Our target is an HMA domain-containing protein from Betaproteobacteria, a member of a family known for binding metal ions. The site is one face of a helix, together with the strand that runs beside it. Against it we have a minibinder of 94 residues. Every structure here is a computer model, and whether binding rises or falls is likewise a prediction that no experiment has checked.

Here is the target sequence: MEQIEFKVAGMTCGACVARVTRTLLSIPGVRNAEVDLARGMARAQVDDIAAVQPALLQALAAAGYPSEPLTGSAVSVEGTQGAAPGGSSSDPRANRGGCCCGH

And here is the starting binder: DPDKVEVIIILNGRLIGRPGTIPKEELAKMNIEKIAEIGIEFAKEFYIDPKFVSGEIVDPDMLKFTLNAKDKDGTPEIEDLYIFLDPEAIKLLQ

Predicted starting complex, target first:
Amino acid sequence: MEQIEFKVAGMTCGACVARVTRTLLSIPGVRNAEVDLARGMARAQVDDIAAVQPALLQALAAAGYPSEPLTGSAVSVEGTQGAAPGGSSSDPRANRGGCCCGH
Amino acid sequence: DPDKVEVIIILNGRLIGRPGTIPKEELAKMNIEKIAEIGIEFAKEFYIDPKFVSGEIVDPDMLKFTLNAKDKDGTPEIEDLYIFLDPEAIKLLQ
């Protein structure tokens, strides 16, 4: 199990965050996804970074959220807990969006 | 399987539930409140006593549910939970 982090442009509210999360989960080889509205970032737990990353970036761009991978943040996580990488918040509360974006 | 609908439940940018597929016949008998109850069961891992407040269709494949709940330390919160269904399934709820 490998993990990709990437910056996501255009996320402004909770509905945008939900759409980005759903888009990531629709891609074959993506096991889990977590989106951080405040930082404009997302991460995905994937079977194989090289196999999955092109489809991830393309799907997000097609959904209206141009994204790019974060360099130097490639983290191989053996832990099954999926502790929030770089983020210490275990409370979903930290990711609350206050407005809906107009698609 | 065209007779079943996958359900995906997202809270604050996290997948909190993927309970599998629901037969379209069973879904057609539900209302928005019943679907909220499915999501609330998963929200209990993160919040104390999550309760339905309201629900709306926000995209052809996405429902938004507003919940009253308490954080693990007991602080009252209002949360938005999102549930994705096939657009055909959402039309059955209207």

The target's helix presents small residues, G14, A15, V17, A18 and T21, along with two arginines, R19 and R22, and then L25. Its neighboring strand runs from N32 to V35. The starting binder lays its sheet against this site and also reaches the target's C-terminal tail, around P92 to R96. At each step, substitutions are made in the best binder so far, which we call the parent sequence.

We begin with M62K and F84M. The binder's F84 packs against target A18, R19 and R22, while M62 just grazes A15, A18 and R19. The pair is predicted to destabilize the complex severely, and no reliable binding pose emerges. Plausibly, methionine cannot replace the ring's flat surface, and lysine brings positive charge too near R19.

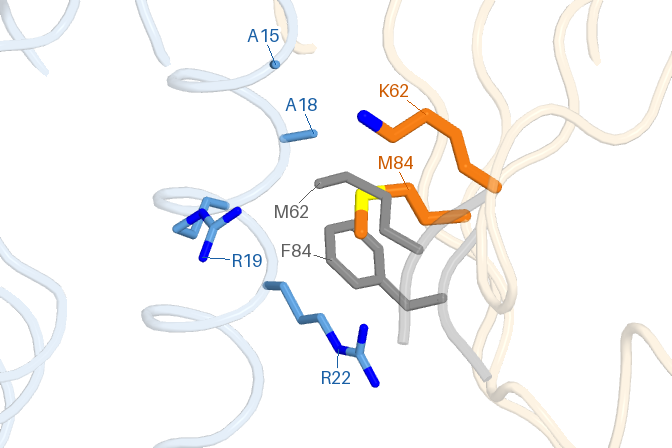
F84M and M62K beside target A15, A18, R19 and R22, with old side chains gray, new ones orange and target residues blue. In every panel, a dashed line is a polar contact in that particular model; only those that persist from model to model count as bonds in the text.

The next step combines K70I and E77R. K70 has no steady partner, and E77 forms a salt bridge with R93 in the target's tail. The prediction is essentially unchanged, so the parent sequence stays. Neither new residue holds on to the target, and the binder's N12 loses its contacts with tail residues P92 and N95. That reversing a charge costs so little suggests the bridge contributes little.

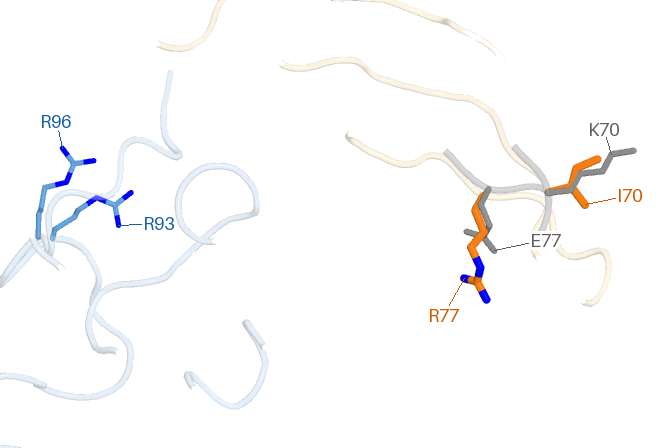
E77R and K70I, shown with target R93 and R96.

Now take Y47F with E77L. Y47 brushes target P92 and R93, and E77 still has its bridge to R93. This variant comes out level with the parent sequence and is not kept. Both positions lose touch with the tail, as does N12, which again suggests that those contacts are dispensable.

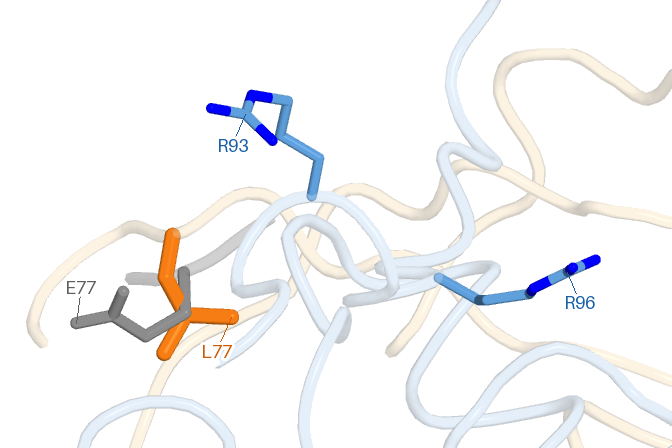
E77L near target R93 and R96.

Then come L15Q and E79D. The binder's L15 packs on target L25, and E79 pairs with target R96. In silico, the variant underperforms badly, with no dependable pose. Given how little the tail has mattered, the likelier cause is a polar glutamine replacing a hydrophobic contact, though the shortened acid may share the blame.

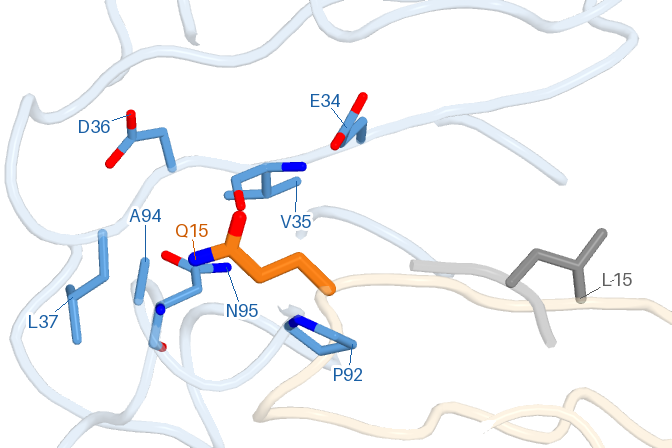
L15Q laid onto the earlier design's pose, with target E34 to L37, P92, A94 and N95.

With I8V and I78S, we change one isoleucine that rests on target R22 and another that skims target R96. The predicted stability hardly moves, and the parent sequence stands. Valine still packs on R22, so a slightly smaller hydrophobic side chain seems sufficient. Serine makes no lasting contact, and N12 again releases the tail.

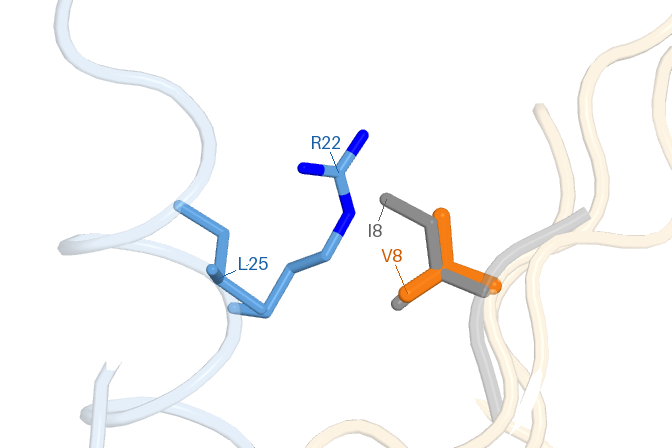
I8V beside target R22 and L25.

The following step makes L15F, K44R and T75R. L15 sits on target L25, K44 has no regular contact, and T75 lightly touches target R93. The trio comes out behind in the prediction. The pose shifts, N12 leaves the tail, and F15 packs on target V17, V35 and L37, with a backbone hydrogen bond to V35. Neither arginine finds a partner. Perhaps the ring fits leucine's place poorly and settles elsewhere, so a longer list of neighbors need not mean a better fit.

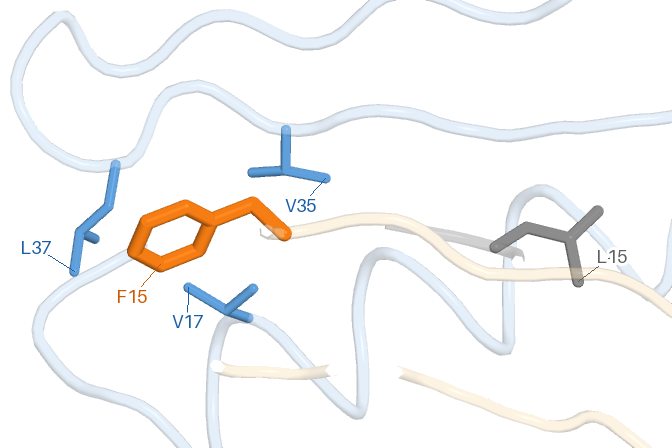
L15F with target V17, V35 and L37, the old binder laid onto the new pose.

Consider I8K, G13Y and Y47Q. I8 packs on target R22, the backbone of G13 hydrogen-bonds to the backbone of target V35, and Y47 grazes the tail. Together they are predicted to destabilize the complex greatly, leaving no credible pose. Lysine would face a like charge in R22, and tyrosine may crowd a place where the two backbones meet.

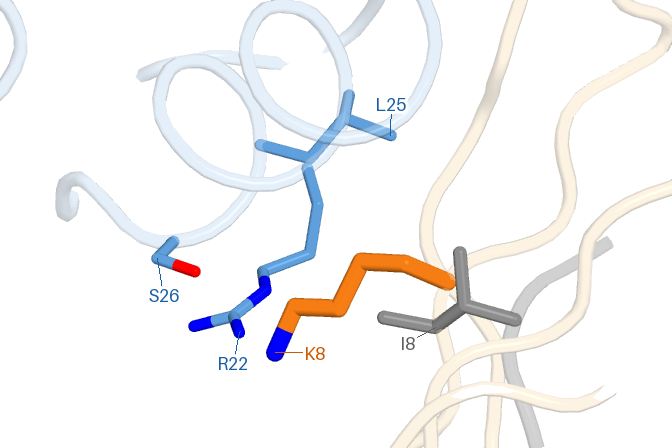
I8K near target R22, L25 and S26.

Next we have T21N, K64E and K70I. The binder's T21 and K70 have no steady contact with the target, and K64 only brushes target C100. This variant outperforms the parent sequence in silico and takes its place, with all three substitutions carried forward. None of the new residues makes a steady contact, and N12 loses its hold on the tail, so the contacts do not explain the gain. A more negative binder might suit an arginine-bearing target, but that is conjecture.

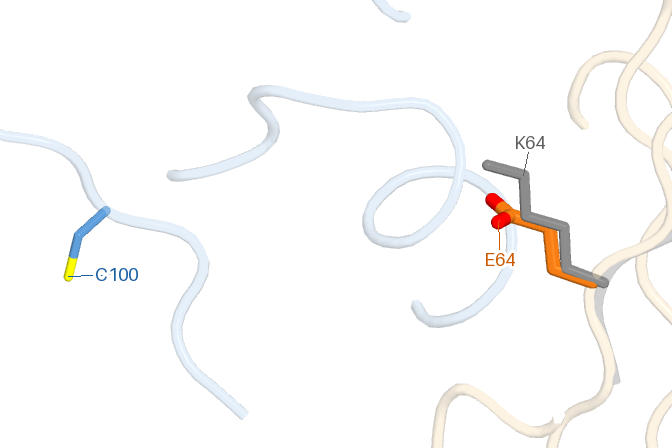
K64E with target C100.

On that background come I8A, G13V and D59N. I8 rests on target R22, G13 bonds to the backbone of target V35, and D59 forms a salt bridge with target R19. The prediction puts this variant far behind, without a trustworthy pose. Each change has a possible cost: alanine offers less packing surface, valine branches right beside the backbone, and asparagine lacks the charge that attracts R19.

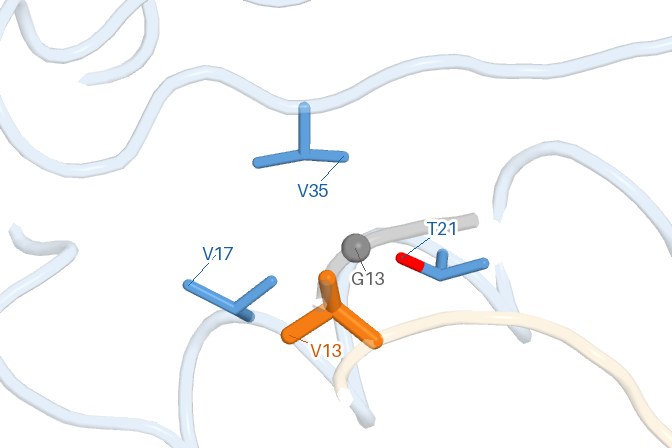
G13V beside target V17, T21 and V35.

We turn to I10L and D61P. I10 nestles against target A18, T21 and R22, and D61 also bridges to R19. A large destabilization is predicted, and the binder finds no convincing pose. Leucine keeps the hydrophobicity but changes the shape, while proline removes a charge and constrains the loop. Either could be responsible.

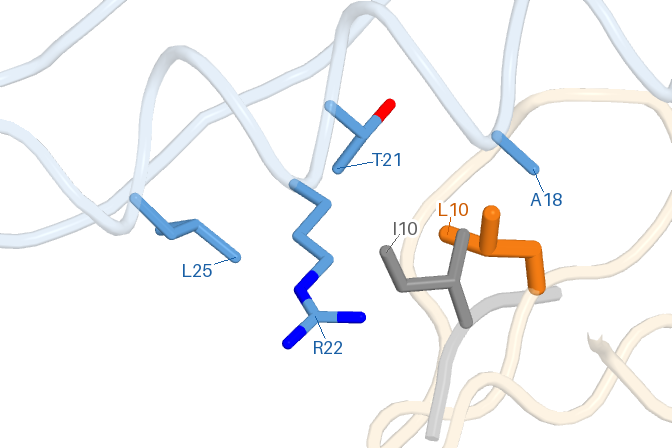
I10L among target A18, T21, R22 and L25.

The next pair is V7M and V58I, and neither valine has a steady contact with the target. The change is predicted to stabilize the complex, so both substitutions enter the parent sequence. M7 stays out of contact, I58 just reaches target A15, and the binder's M62 now packs on A15 as well. The gain may reflect a snugger fit around that small alanine, although we cannot credit either substitution alone.

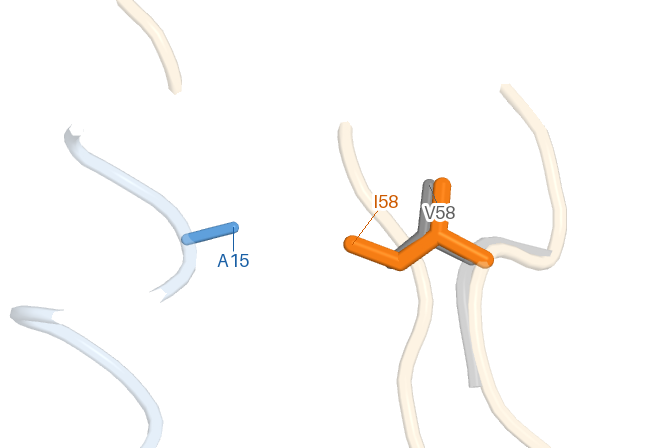
V58I beside target A15.

Now we make R14H, I58V and E64T. The binder's R14 lies against target E34, I58 grazes target A15, and E64 has no steady partner. This combination underperforms by a wide margin in silico. The pose shifts: H14 keeps E34 and adds tail residues S90 to P92, hydrogen-bonding to the backbone of D91, while binder L11 and N12 also meet P92. V58 and T64 hold nothing, and M62 comes off A15. Tail contacts apparently do not make up for a disturbed fit on the helix.

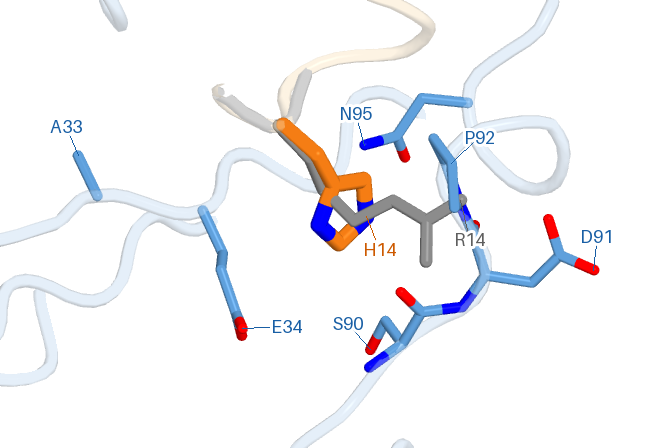
R14H with target A33, E34, S90 to P92 and N95, the old binder laid onto the new pose.

What about L15V and F84E? L15 covers target L25, and F84 spans target A18, R19 and R22. The result falls far behind in the prediction. E84 does form a salt bridge with R22 and still touches A18, but the binder moves. V15 lands on target T21, I10 slides from T21 and R22 to target G14, and G13 loses its backbone bond to V35. The new charge pair seems a poor trade for the original packing.

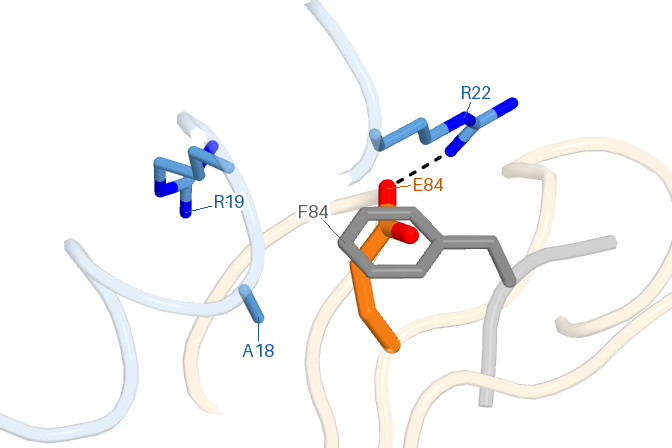
F84E with target A18, R19 and R22.

Another step brings E56T, E64K and F84Y. Neither glutamate has a steady contact, while F84 lies across target A18, R19 and R22. These substitutions are predicted to destabilize the complex sharply. T56 and K64 find no partner, and in a shifted pose Y84 packs only on R22 and hydrogen-bonds to it. D61 switches from R19 to R22, M62 meets target A18, and I8 loses R22. The hydroxyl may favor a different alignment, though the binder has also become less negative.

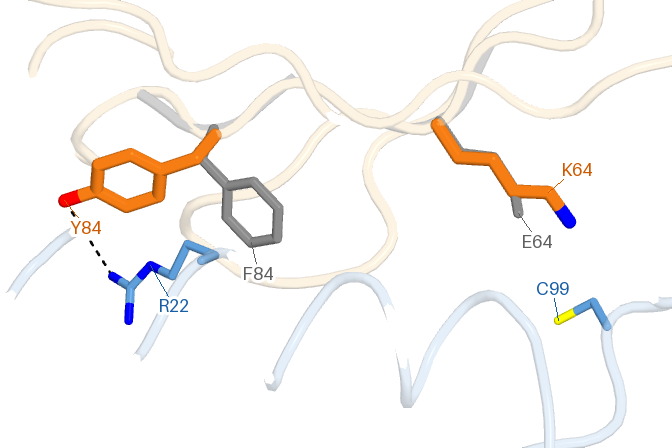
F84Y and E64K with target R22 and C99, the old binder laid onto the new pose.

Then we try R14N, R18V and Y82V. The binder's R14 packs on target E34, and its R18 sits near the like charge of target R22. Y82 covers target G14, A15 and A18 and hydrogen-bonds to the backbone of A15. In silico the variant underperforms heavily, and no reliable pose remains. Such small target residues leave room for a ring to lie close to the helix, and valine probably cannot fill that space.

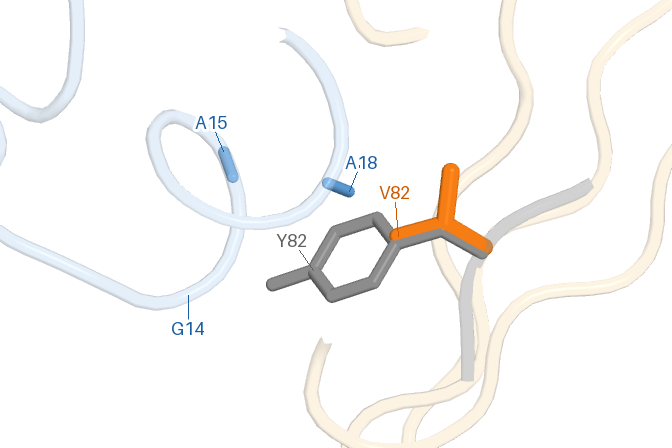
Y82V laid onto the earlier design's pose, with target G14, A15 and A18.

Next are R18M, D61Y and Y82F. R18 is close to target R22, D61 pairs with target R19, and Y82 lies on the helix, bonded to target A15. This set comes out far behind in the prediction, with no dependable pose. Phenylalanine keeps the ring but lacks the hydroxyl, and tyrosine at 61 cannot form a salt bridge. Any relief from removing the arginine's repulsion appears to be outweighed.

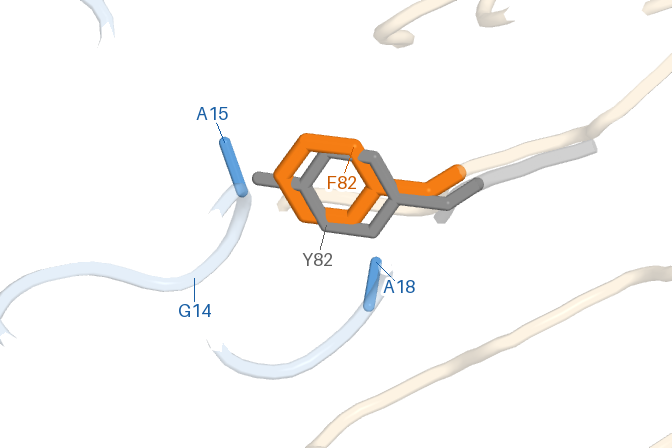
Y82F over target G14, A15 and A18.

We move on to I10E, G13Q and F84Y. I10 and F84 both pack around target A18 and R22, and G13 holds the backbone of target V35. The model predicts strong destabilization and cannot place the binder with confidence. Burying a glutamate where isoleucine sat is probably costly, but the other two changes also alter central contacts.

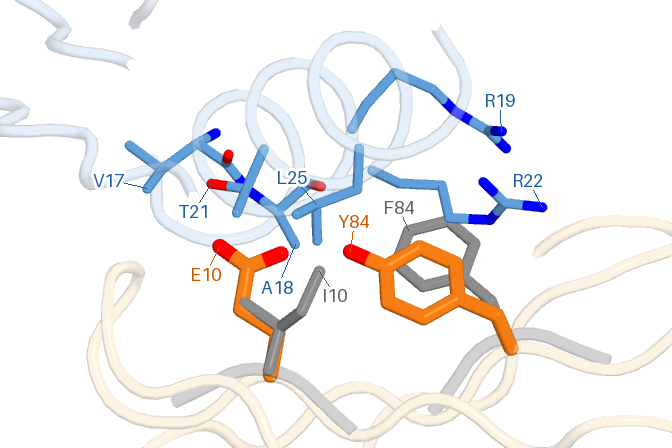
F84Y and I10E laid onto the earlier design's pose, with target V17, A18, R19, T21, R22 and L25.

Now consider N12Y and F84W. In this parent sequence N12 only grazes target V35, while F84 has its usual place on target A18, R19 and R22. The pair greatly underperforms in silico. The pose shifts toward the tail, where Y12 packs on P92, R93 and R96 and makes a backbone hydrogen bond to N95. W84 keeps only R22, I8 loses R22, and D61 loses its bridge to R19. Tryptophan may be too bulky here, or the tyrosine may draw the binder away.

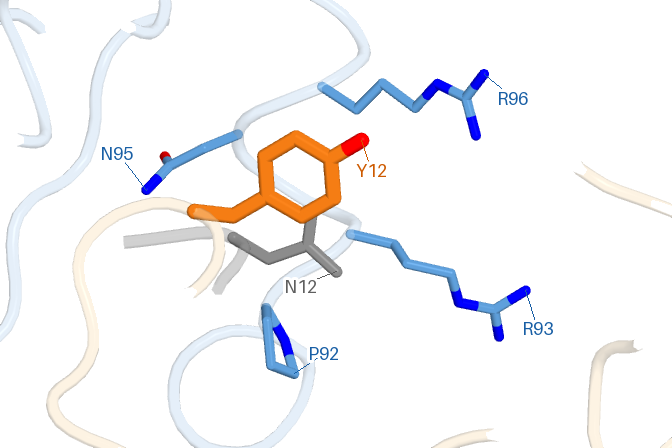
N12Y with target P92, R93, N95 and R96, the old binder laid onto the new pose.

Take G13Q, E56Q and D61G. G13 makes the backbone bond to target V35, E56 has no steady contact, and D61 bridges to target R19. The prediction leaves this variant far behind. Q13 packs on target V17, but the backbone bond is gone, as is the bridge from position 61, and binder R14 comes off E34. Q56 finds no partner. A little extra packing probably cannot replace those polar anchors.

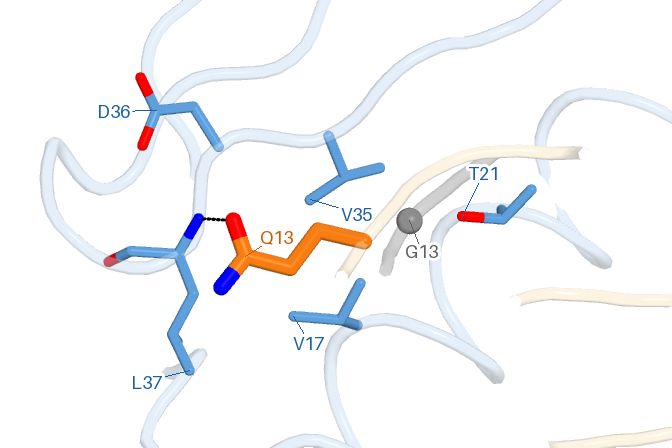
G13Q with target V17, T21 and V35 to L37.

The best design overall therefore carries T21N, K64E and K70I, together with V7M and V58I. It comes out far ahead of the starting binder in the prediction, and its interface is modelled with confidence.

Here is its sequence: DPDKVEMIIILNGRLIGRPGNIPKEELAKMNIEKIAEIGIEFAKEFYIDPKFVSGEIIDPDMLEFTLNAIDKDGTPEIEDLYIFLDPEAIKLLQ

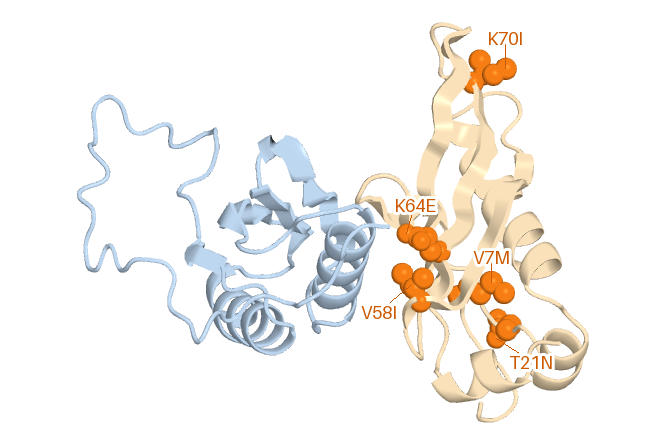
The whole final complex, with the target pale blue, the binder pale orange and the side chains that differ from the start as orange spheres.

So what does this target want? Since substitutions always came in groups, we are reading patterns. The predictions favor a close, largely hydrophobic cover for the helix. On the binder, that means isoleucine or valine at 8 against target R22, isoleucine at 10 over A18, T21 and R22, and leucine at 15 on L25. They favor tyrosine at 82 over target G14, A15 and A18, phenylalanine at 84 across A18, R19 and R22, and I58 and M62 beside A15. Around that patch, they favor aspartates at 59 and 61 for target R19, arginine at 14 against E34, and glycine at 13, where the backbone meets V35.

They disfavor adding a side chain at 13, putting charge into the hydrophobic patch, removing the acids near R19, and replacing either ring, even with a close relative. Contacts with the target's tail appear not to be worth pursuing. The predicted gains come from changes at the rim of the interface or away from it, with the central contacts left intact.